The binder covers a patch on a YlxR domain-containing protein from Mycoplasmatota, where a helix bearing both charged and hydrophobic side chains runs alongside neighbouring loops.

Target sequence: MNEKNKIPYTRKCIITNEIVNHELLIRFDYNKSKNEVNLDLDRTLKGRGCYMLLNVENWTKAKKTKALNRAFRTNVSKETYDKIDKIIQEVLNEQEKYKN

The starting binder is a nanobody, numbered sequentially rather than by an antibody scheme: QVQLVESGGGLVQAGGTLKLSCAASGSISRMALVAWYRQAPGKQRELVASILGPGMINYADSVKGRFTISKDNAENTLYLRMNSLKPEDTAVYYCKARRFSENDSAKYWGQGTQVTVSS

Folding the sequences together gives this model.
């Protein structure tokens, strides 16, 4: 039996509202003291998190609706969205190669 | 800087099982994506399986249900367990690791290990 378990916690996707194992979501981090929002792919940042199922549709909607602004209740600059977008586009391209 | 070394390839009959290992000789604890790719003769290199972050796993449709990707952060090693092998799985298998950063993305490839599945 797998008894030495760390029961994984669940989180809500900020776009679809689906509640899933947090390991299936990408994490965004808000550092309140520095007022900084960053993509946290390797799960090393210590701020408040919000989470999203990663696909082209969800990220497009997140940008158009300023989902990070709502989730963190702060103004997230265009420059921050653009920085995160560049990284997300690279990740999406990697995951979609040869999927067809 | 990270060096990746694959092992565990070989010749196996169809229906057989192999387990590939990819040992990292540098730190991969901060690599946001780790993956296995393969390249058959005359074909493009294709993604087989990947892990993004702590556990977002993707598989190519051709291997779903037969292959299992995993990693051991303490041993700095990525694995691919391949069950129910078919001749179509014959390829050189490559390990990949990527860091994503705003300045530059680091990516590292192994040298590959040959898997040959006979009928």
């Amino acid at each position: 039996m797998n008894e030495k378990n760390k029961i994984p916690y669940t989180r809500k996707c900020i776009i679809t509202n689906e509640i899933v194992n947090h390991e299936l979501l990408i994490r965004f981090d808000y550092n309140k003291s520095k007022n900084e929002v960053n993509l946290d792919l390797d799960r090393t940042l210590k701020g408040r998190g919000c989470y999203m199922l990663l696909n082209v549709e969800n990220w497009t909607k997140a940008k158009k609706t300023k989902a990070l602004n709502r989730a963190f209740r702060t103004n997230v600059s265009k420059e921050t969205y653009d920085k995160i977008d560049k990284i997300i586009q690279e990740v999406l391209n990697e995951q979609e190669k040869y999927k067809n | 800087q990270v060096q990746l070394v694959e092992s565990g390839g070989g010749l196996v009959q169809a229906g057989g099982t192999l387990k590939l290992s990819c040992a990292a000789s540098g730190s991969i604890s901060r690599m946001a994506l780790v993956a296995w790719y393969r390249q058959a003769p005359g074909k493009q290199r294709e993604l087989v399986a990947s892990i993004l972050g702590p556990g977002m796993i993707n598989y190519a449709d051709s291997v779903k249900g037969r292959f299992t990707i995993s990693k051991d952060n303490a041993e700095n090693t990525l694995y691919l367990r391949m069950n129910s092998l078919k001749p179509e799985d014959t390829a050189v298998y490559y390990c990949k690791a990527r860091r994503f950063s705003e300045n530059d993305s680091a990516k590292y490839w192994g040298q590959g290990t040959q898997v040959t599945v006979s009928s």

All structures and effects on binding described here come from computation, not experiment. Each candidate adds mutations to the working design, the best so far, and is compared with it.

## Positions 52, 100 and 102

What happens with L52Q/F100V/E102R, in CDR2 and CDR3? Predicted affinity is lower. As the pose shifts, Gln52 trades packing on target Val91 for hydrogen bonds to Glu94 and Gln95. Val100 keeps target Leu41 and Ile87 but loses Glu90 and Val91, and Arg102 gives up the salt bridge to target Lys83. Any of these losses could matter.

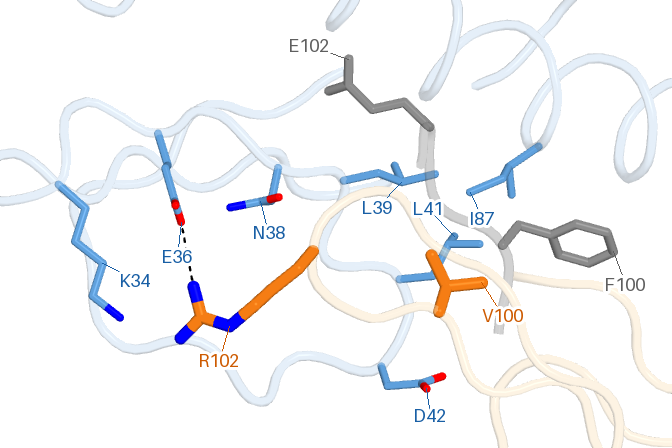
F100V/E102R near target Leu41 and Ile87, with the old binder laid onto the new pose: old side chains gray, new ones orange, target residues blue. In every panel, a dashed line is a polar contact in that particular model; a bond that most other predictions lack is treated as absent in the text.

## Position 53

Does G53F suit CDR2? The candidate scores far below the working design and has no reliable pose. Gly53 only grazes target Leu41, but there may be no room for a ring here.

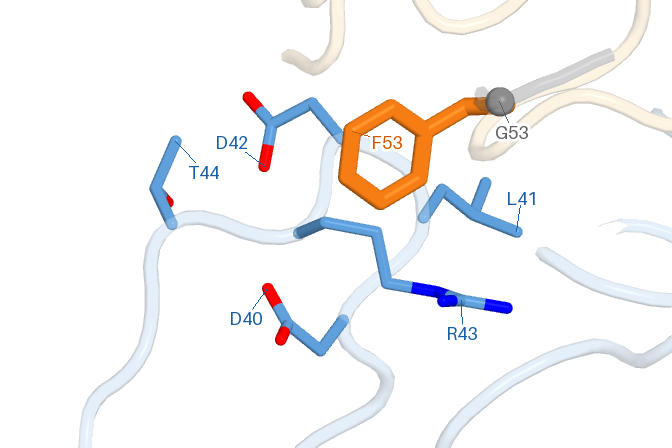
G53F laid onto the earlier pose, near target Leu41, Asp42 and Arg43.

## Position 56

How does M56I, also in CDR2, fare? Predicted affinity is higher, and the mutation is kept. Met56 packs on target Leu24 and Leu25; Ile56 adds Ile26, though its backbone no longer hydrogen-bonds to Glu23. A compact, branched side chain seems to fit this hydrophobic stretch well.

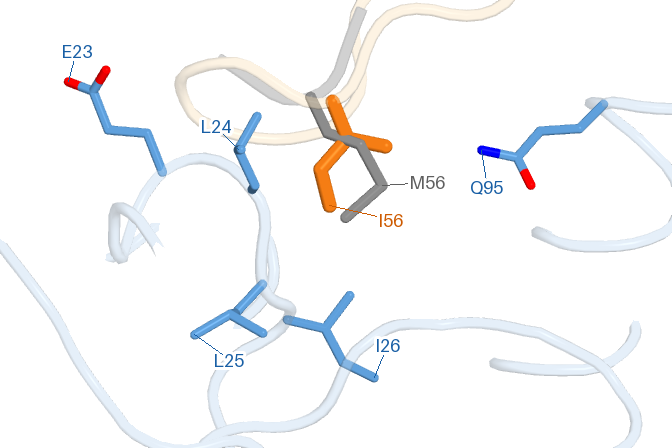
M56I beside target Leu24, Leu25 and Ile26.

## Positions 30, 33 and 96

What about R30G/L33I in CDR1, with K96R in CDR3? Together they score below the working design. Position 30 still brushes target Asp42, Ile33 adds Val91 to its Glu94 contact, and Arg96 preserves the salt bridge to Glu94. These contacts do not explain the drop.

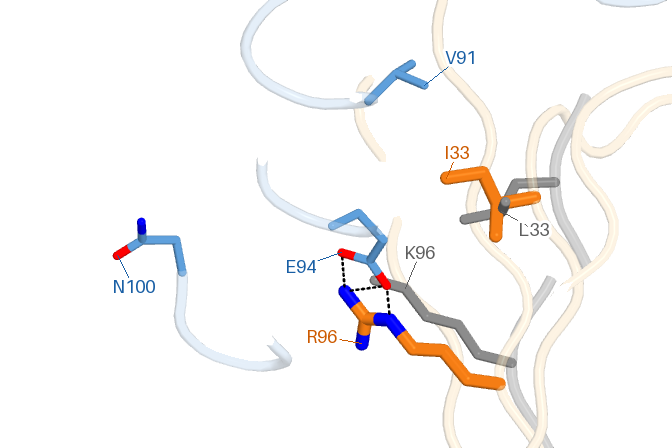
K96R/L33I beside target Val91 and Glu94.

## Position 54

What does P54G do in CDR2? Predicted affinity is much lower. Pro54 rests against target Glu23 and Arg43, whereas glycine makes only glancing contact and the pose moves. Proline probably supplies both packing surface and loop rigidity.

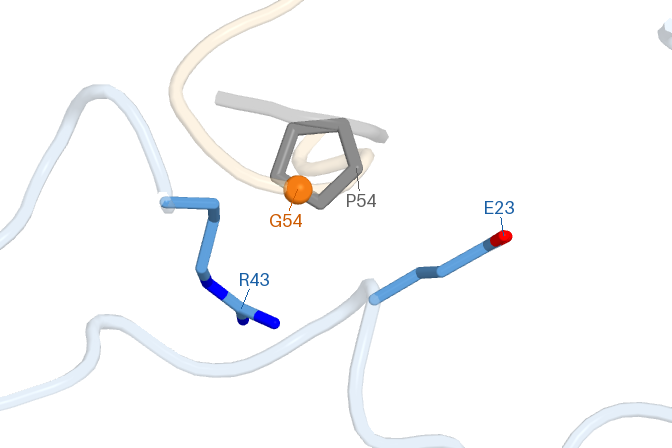
P54G near target Glu23 and Arg43.

## Position 33

How does L33T affect CDR1? It scores far below the working design, with no dependable pose. Leu33 lies against target Glu94, and the shorter, polar threonine may cover that side chain's carbon stem poorly.

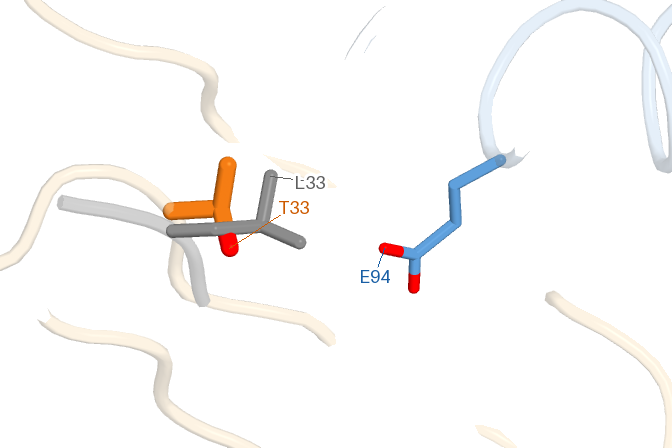
L33T beside target Glu94.

## Positions 33, 52 and 55

And L33S/L52F/G55L, spanning CDR1 and CDR2? Predicted affinity is far lower, and the binder cannot be placed with confidence. In the working design, Leu33 meets target Glu94, Leu52 packs on Leu41 and Val91, and Gly55 forms a backbone hydrogen bond with Glu23. The mutations could disturb any of these.

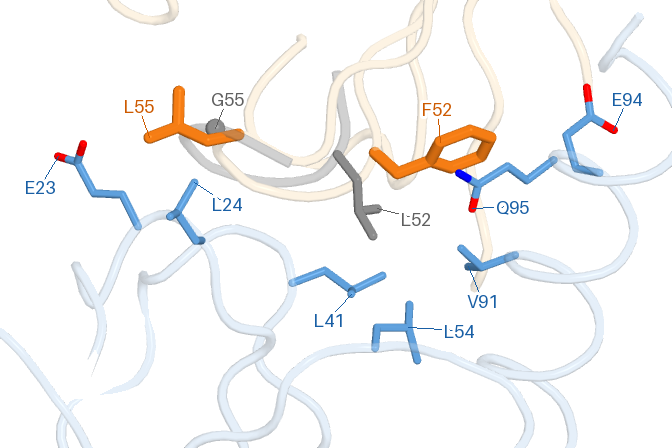
L52F/G55L near target Glu23, Leu41 and Val91.

## Positions 53 and 56

What follows from G53M/I56W in CDR2? The pair scores below the working design. Met53 packs on target Leu41, but the pose shifts and Trp56 leaves Leu24, Leu25 and Ile26 for Gln95, Tyr98 and Lys99. The binder's Tyr37 also loses its hydrogen bond to target Glu94. The added bulk appears to displace the loop.

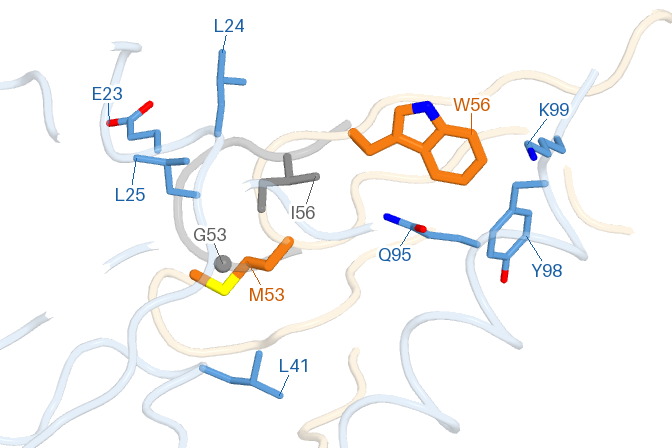
I56W/G53M with target Leu24, Leu41, Gln95 and Tyr98.

## Positions 32 and 54

Where does A32T/P54A, in CDR1 and CDR2, land? Predicted affinity is lower. Thr32 touches target Leu41, as alanine does. Ala54 keeps target Arg43 and gains a backbone hydrogen bond with Leu41, but loses Glu23. Removing proline may be the cost, although threonine could contribute.

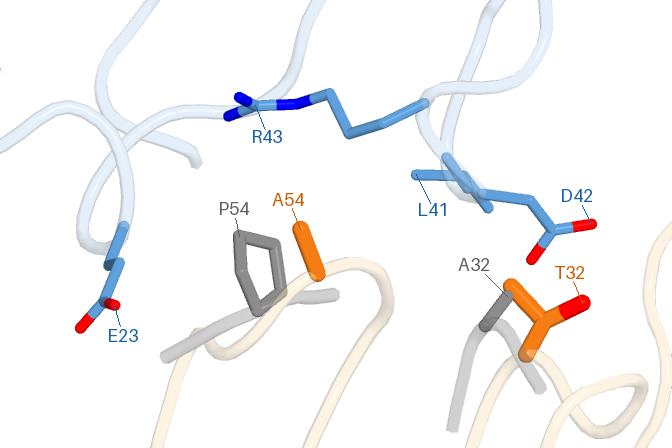
P54A/A32T near target Glu23, Leu41 and Arg43.

## Position 98

What is the effect of R98Y in CDR3? The candidate falls far below the working design and yields no trustworthy pose. Arg98 forms salt bridges with target Glu90 and Glu94. Tyrosine removes the charge and adds a rigid ring, and this candidate cannot separate those effects.

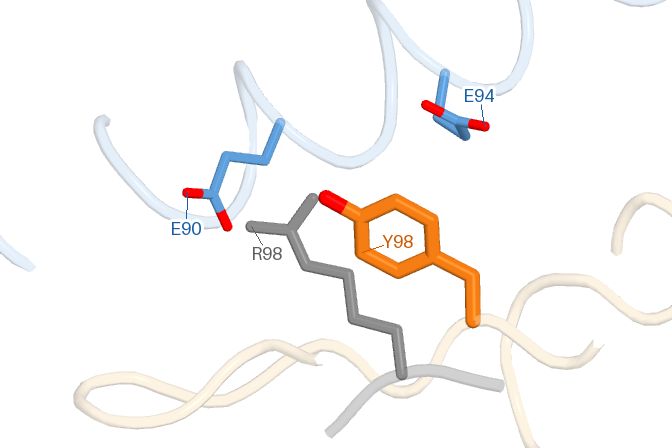
R98Y beside target Glu90 and Glu94.

## Positions 29, 50 and 100

How does S29R/S50A/F100N, touching each CDR, turn out? Predicted affinity is much lower, and the pose is uncertain. The serines hardly contact the target, whereas Phe100 covers target Leu41, Ile87 and Val91. Placing polar asparagine on that hydrophobic patch is a plausible cause.

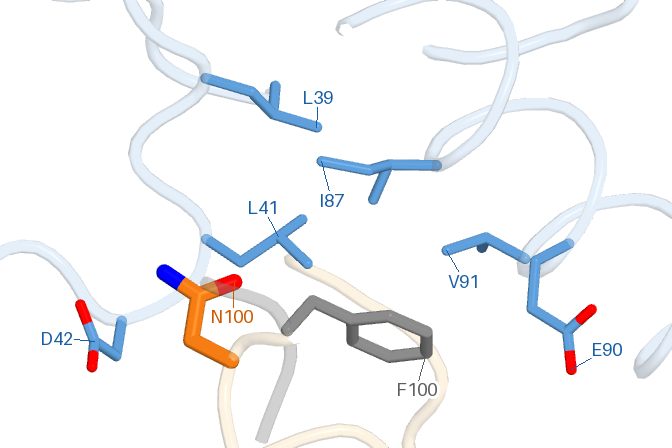
F100N near target Leu41, Ile87 and Val91.

## Positions 29 and 56

What comes of S29H/I56R, in CDR1 and CDR2? It scores far below the working design, without a credible pose. Ser29 merely skims target Asp42, while Ile56 sits on Leu24, Leu25 and Ile26. Those side chains offer arginine no charge partner, though histidine may share the blame.

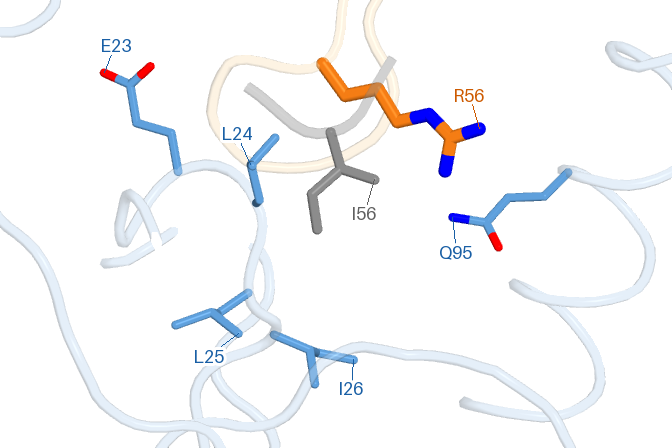
I56R beside target Leu24, Leu25 and Ile26.

## Positions 54 and 58

Does P54S/N58D suit CDR2? Predicted affinity is far lower, and no reliable pose emerges. Serine removes the proline ring that meets target Glu23 and Arg43, while aspartate adds a charge where Asn58 grazes target Gln95. The result fits a preference for proline without isolating it.

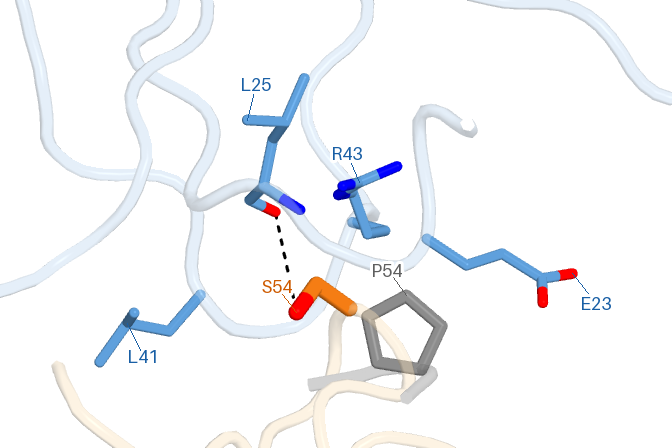
P54S near target Glu23 and Arg43.

## Leucine at 32

What does A32L do in CDR1? It scores far below the working design, leaving the pose unresolved. Ala32 already touches target Leu41, so a larger side chain probably crowds it, however well matched the chemistry.

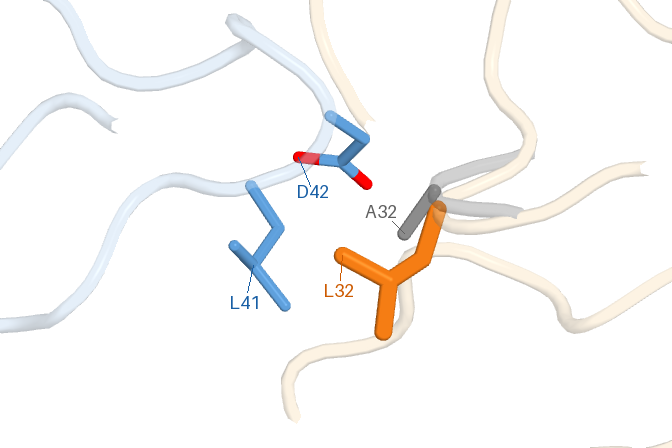
A32L laid onto the earlier pose, beside target Leu41 and Asp42.

## Serine at 32

And A32S at the same position? Predicted affinity is higher, so serine joins the working design. It packs on target Leu41 just as alanine does, which leaves the gain unexplained. Serine stays small, and its hydroxyl may suit the nearby target Asp42.

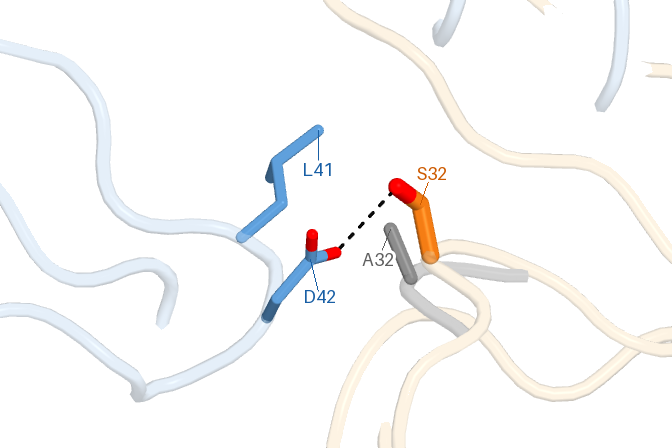
A32S beside target Leu41 and Asp42.

## Positions 58, 98 and 100

How does N58V/R98I/F100Y fare across CDR2 and CDR3? It scores above the working design and is carried forward whole. Val58 packs on target Gln95, replacing a hydrogen bond to its backbone. Ile98 gives up the salt bridges but packs on target Glu94, and Tyr100 retains phenylalanine's contacts. The binder's Ser50 and Ser105 gain hydrogen bonds to target Gln95 and Glu90, respectively.

No single mutation can take the credit. Still, charge at 98 is dispensable in this setting, so the trouble with R98Y may be its shape.

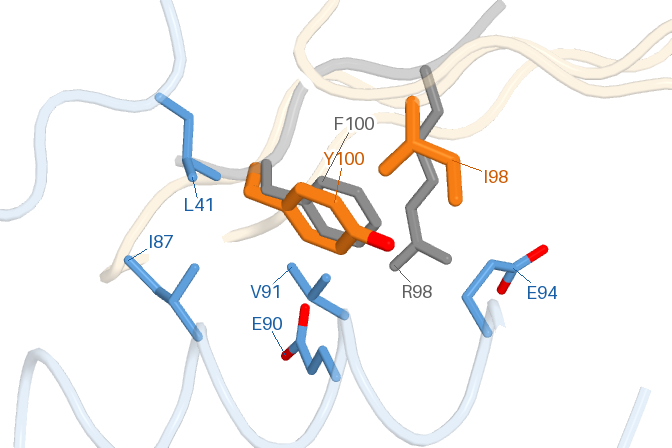
F100Y/R98I against target Leu41, Ile87, Glu90, Val91 and Glu94.

## Position 52

What happens with L52H in CDR2? Predicted affinity is much lower, with no convincing pose. Leu52 packs on target Leu41 and Val91, nonpolar partners that probably accommodate histidine's polar ring badly.

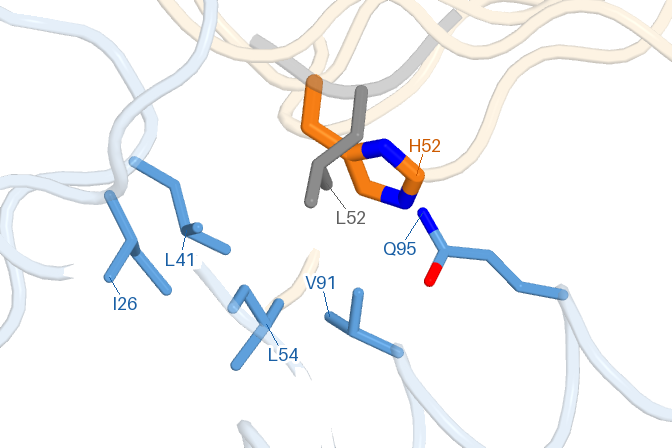
L52H near target Leu41 and Val91.

## Positions 32 and 105

What about S32G/S105D, in CDR1 and CDR3? The candidate scores below the working design. There, Ser32 packs on target Leu41 and now hydrogen-bonds to Asp42; glycine keeps only a backbone bond to Asp42. Asp105 replaces a hydrogen bond to target Glu90 with a nearby like charge, and the binder's Glu102 loses its salt bridge to target Lys83. Repulsion and lost packing may both contribute.

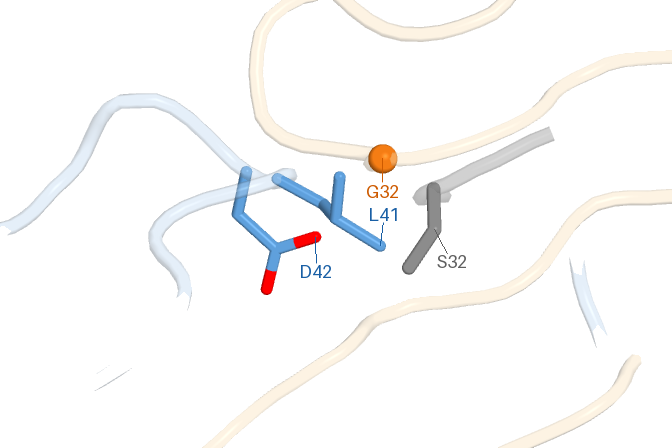
S32G beside target Leu41 and Asp42.

## Positions 31 and 102

How does M31I/E102T, in CDR1 and CDR3, compare? Predicted affinity is higher, and both mutations stay. Like methionine, Ile31 scarcely touches target Asp42, though the binder's Arg30 now packs there and Ser32 loses its hydrogen bond. Thr102 drops the salt bridge to target Lys83 but still packs on it, keeps a backbone hydrogen bond to Lys86 and adds Ile87. That packing may help, but neither mutation is tested alone.

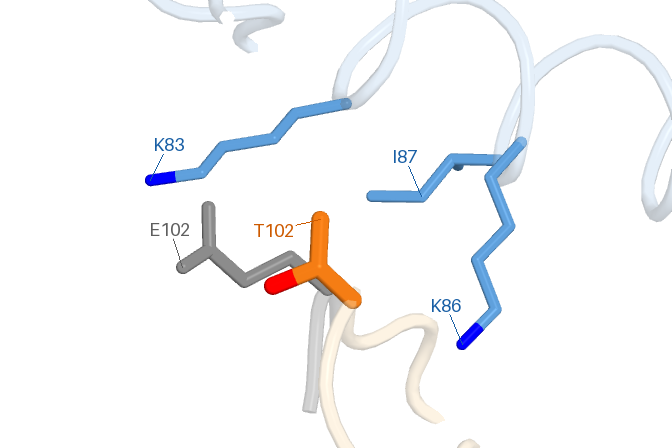
E102T beside target Lys83, Lys86 and Ile87.

## The resulting design

The best design overall carries M31I/A32S/M56I/N58V/R98I/F100Y/E102T. It scores far above the starting nanobody, and its interface is predicted with confidence.

Final sequence: QVQLVESGGGLVQAGGTLKLSCAASGSISRISLVAWYRQAPGKQRELVASILGPGIIVYADSVKGRFTISKDNAENTLYLRMNSLKPEDTAVYYCKAIRYSTNDSAKYWGQGTQVTVSS

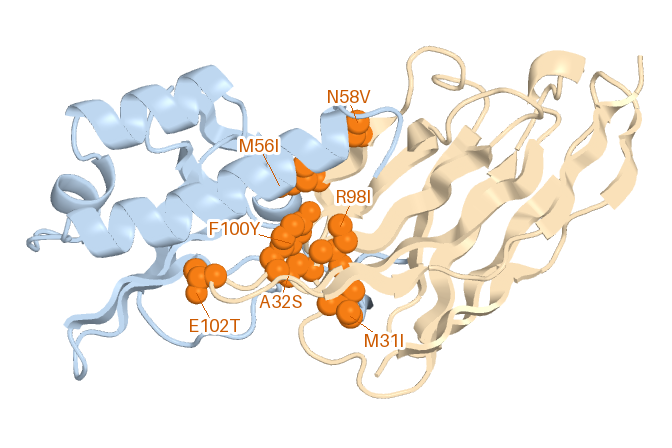
The final complex, target pale blue and binder pale orange, with side chains that differ from the start as orange spheres.

## What this target wants

The predictions favor covering the target's hydrophobic patches with well-fitted side chains. On the binder, that means an aromatic ring at 100 over target Leu41, Ile87 and Val91, leucine at 52 against Leu41 and Val91, and isoleucine at 56 on Leu24, Leu25 and Ile26. They also favor a small residue at 32, preferably serine, and the Gly53, Pro54, Gly55 stretch in CDR2.

Along the target helix, the favored design surrounds Glu94 with packing from binder Leu33 and Ile98, a hydrogen bond from Tyr37 and a salt bridge from Lys96. Binder Ser50 and Ser105 supply small hydrogen-bonding groups for target Gln95 and Glu90, while Val58 and Thr102 add compact packing. The starting salt bridges from 98 and 102 appear replaceable.

The predictions argue against bulk at binder positions 32 and 53, threonine at 33, histidine at 52, tyrosine at 98 and replacing Pro54. Less certainly, since the evidence comes from combined mutations, they disfavor tryptophan or arginine at 56, small side chains at 100 and a negative charge beside target Glu90.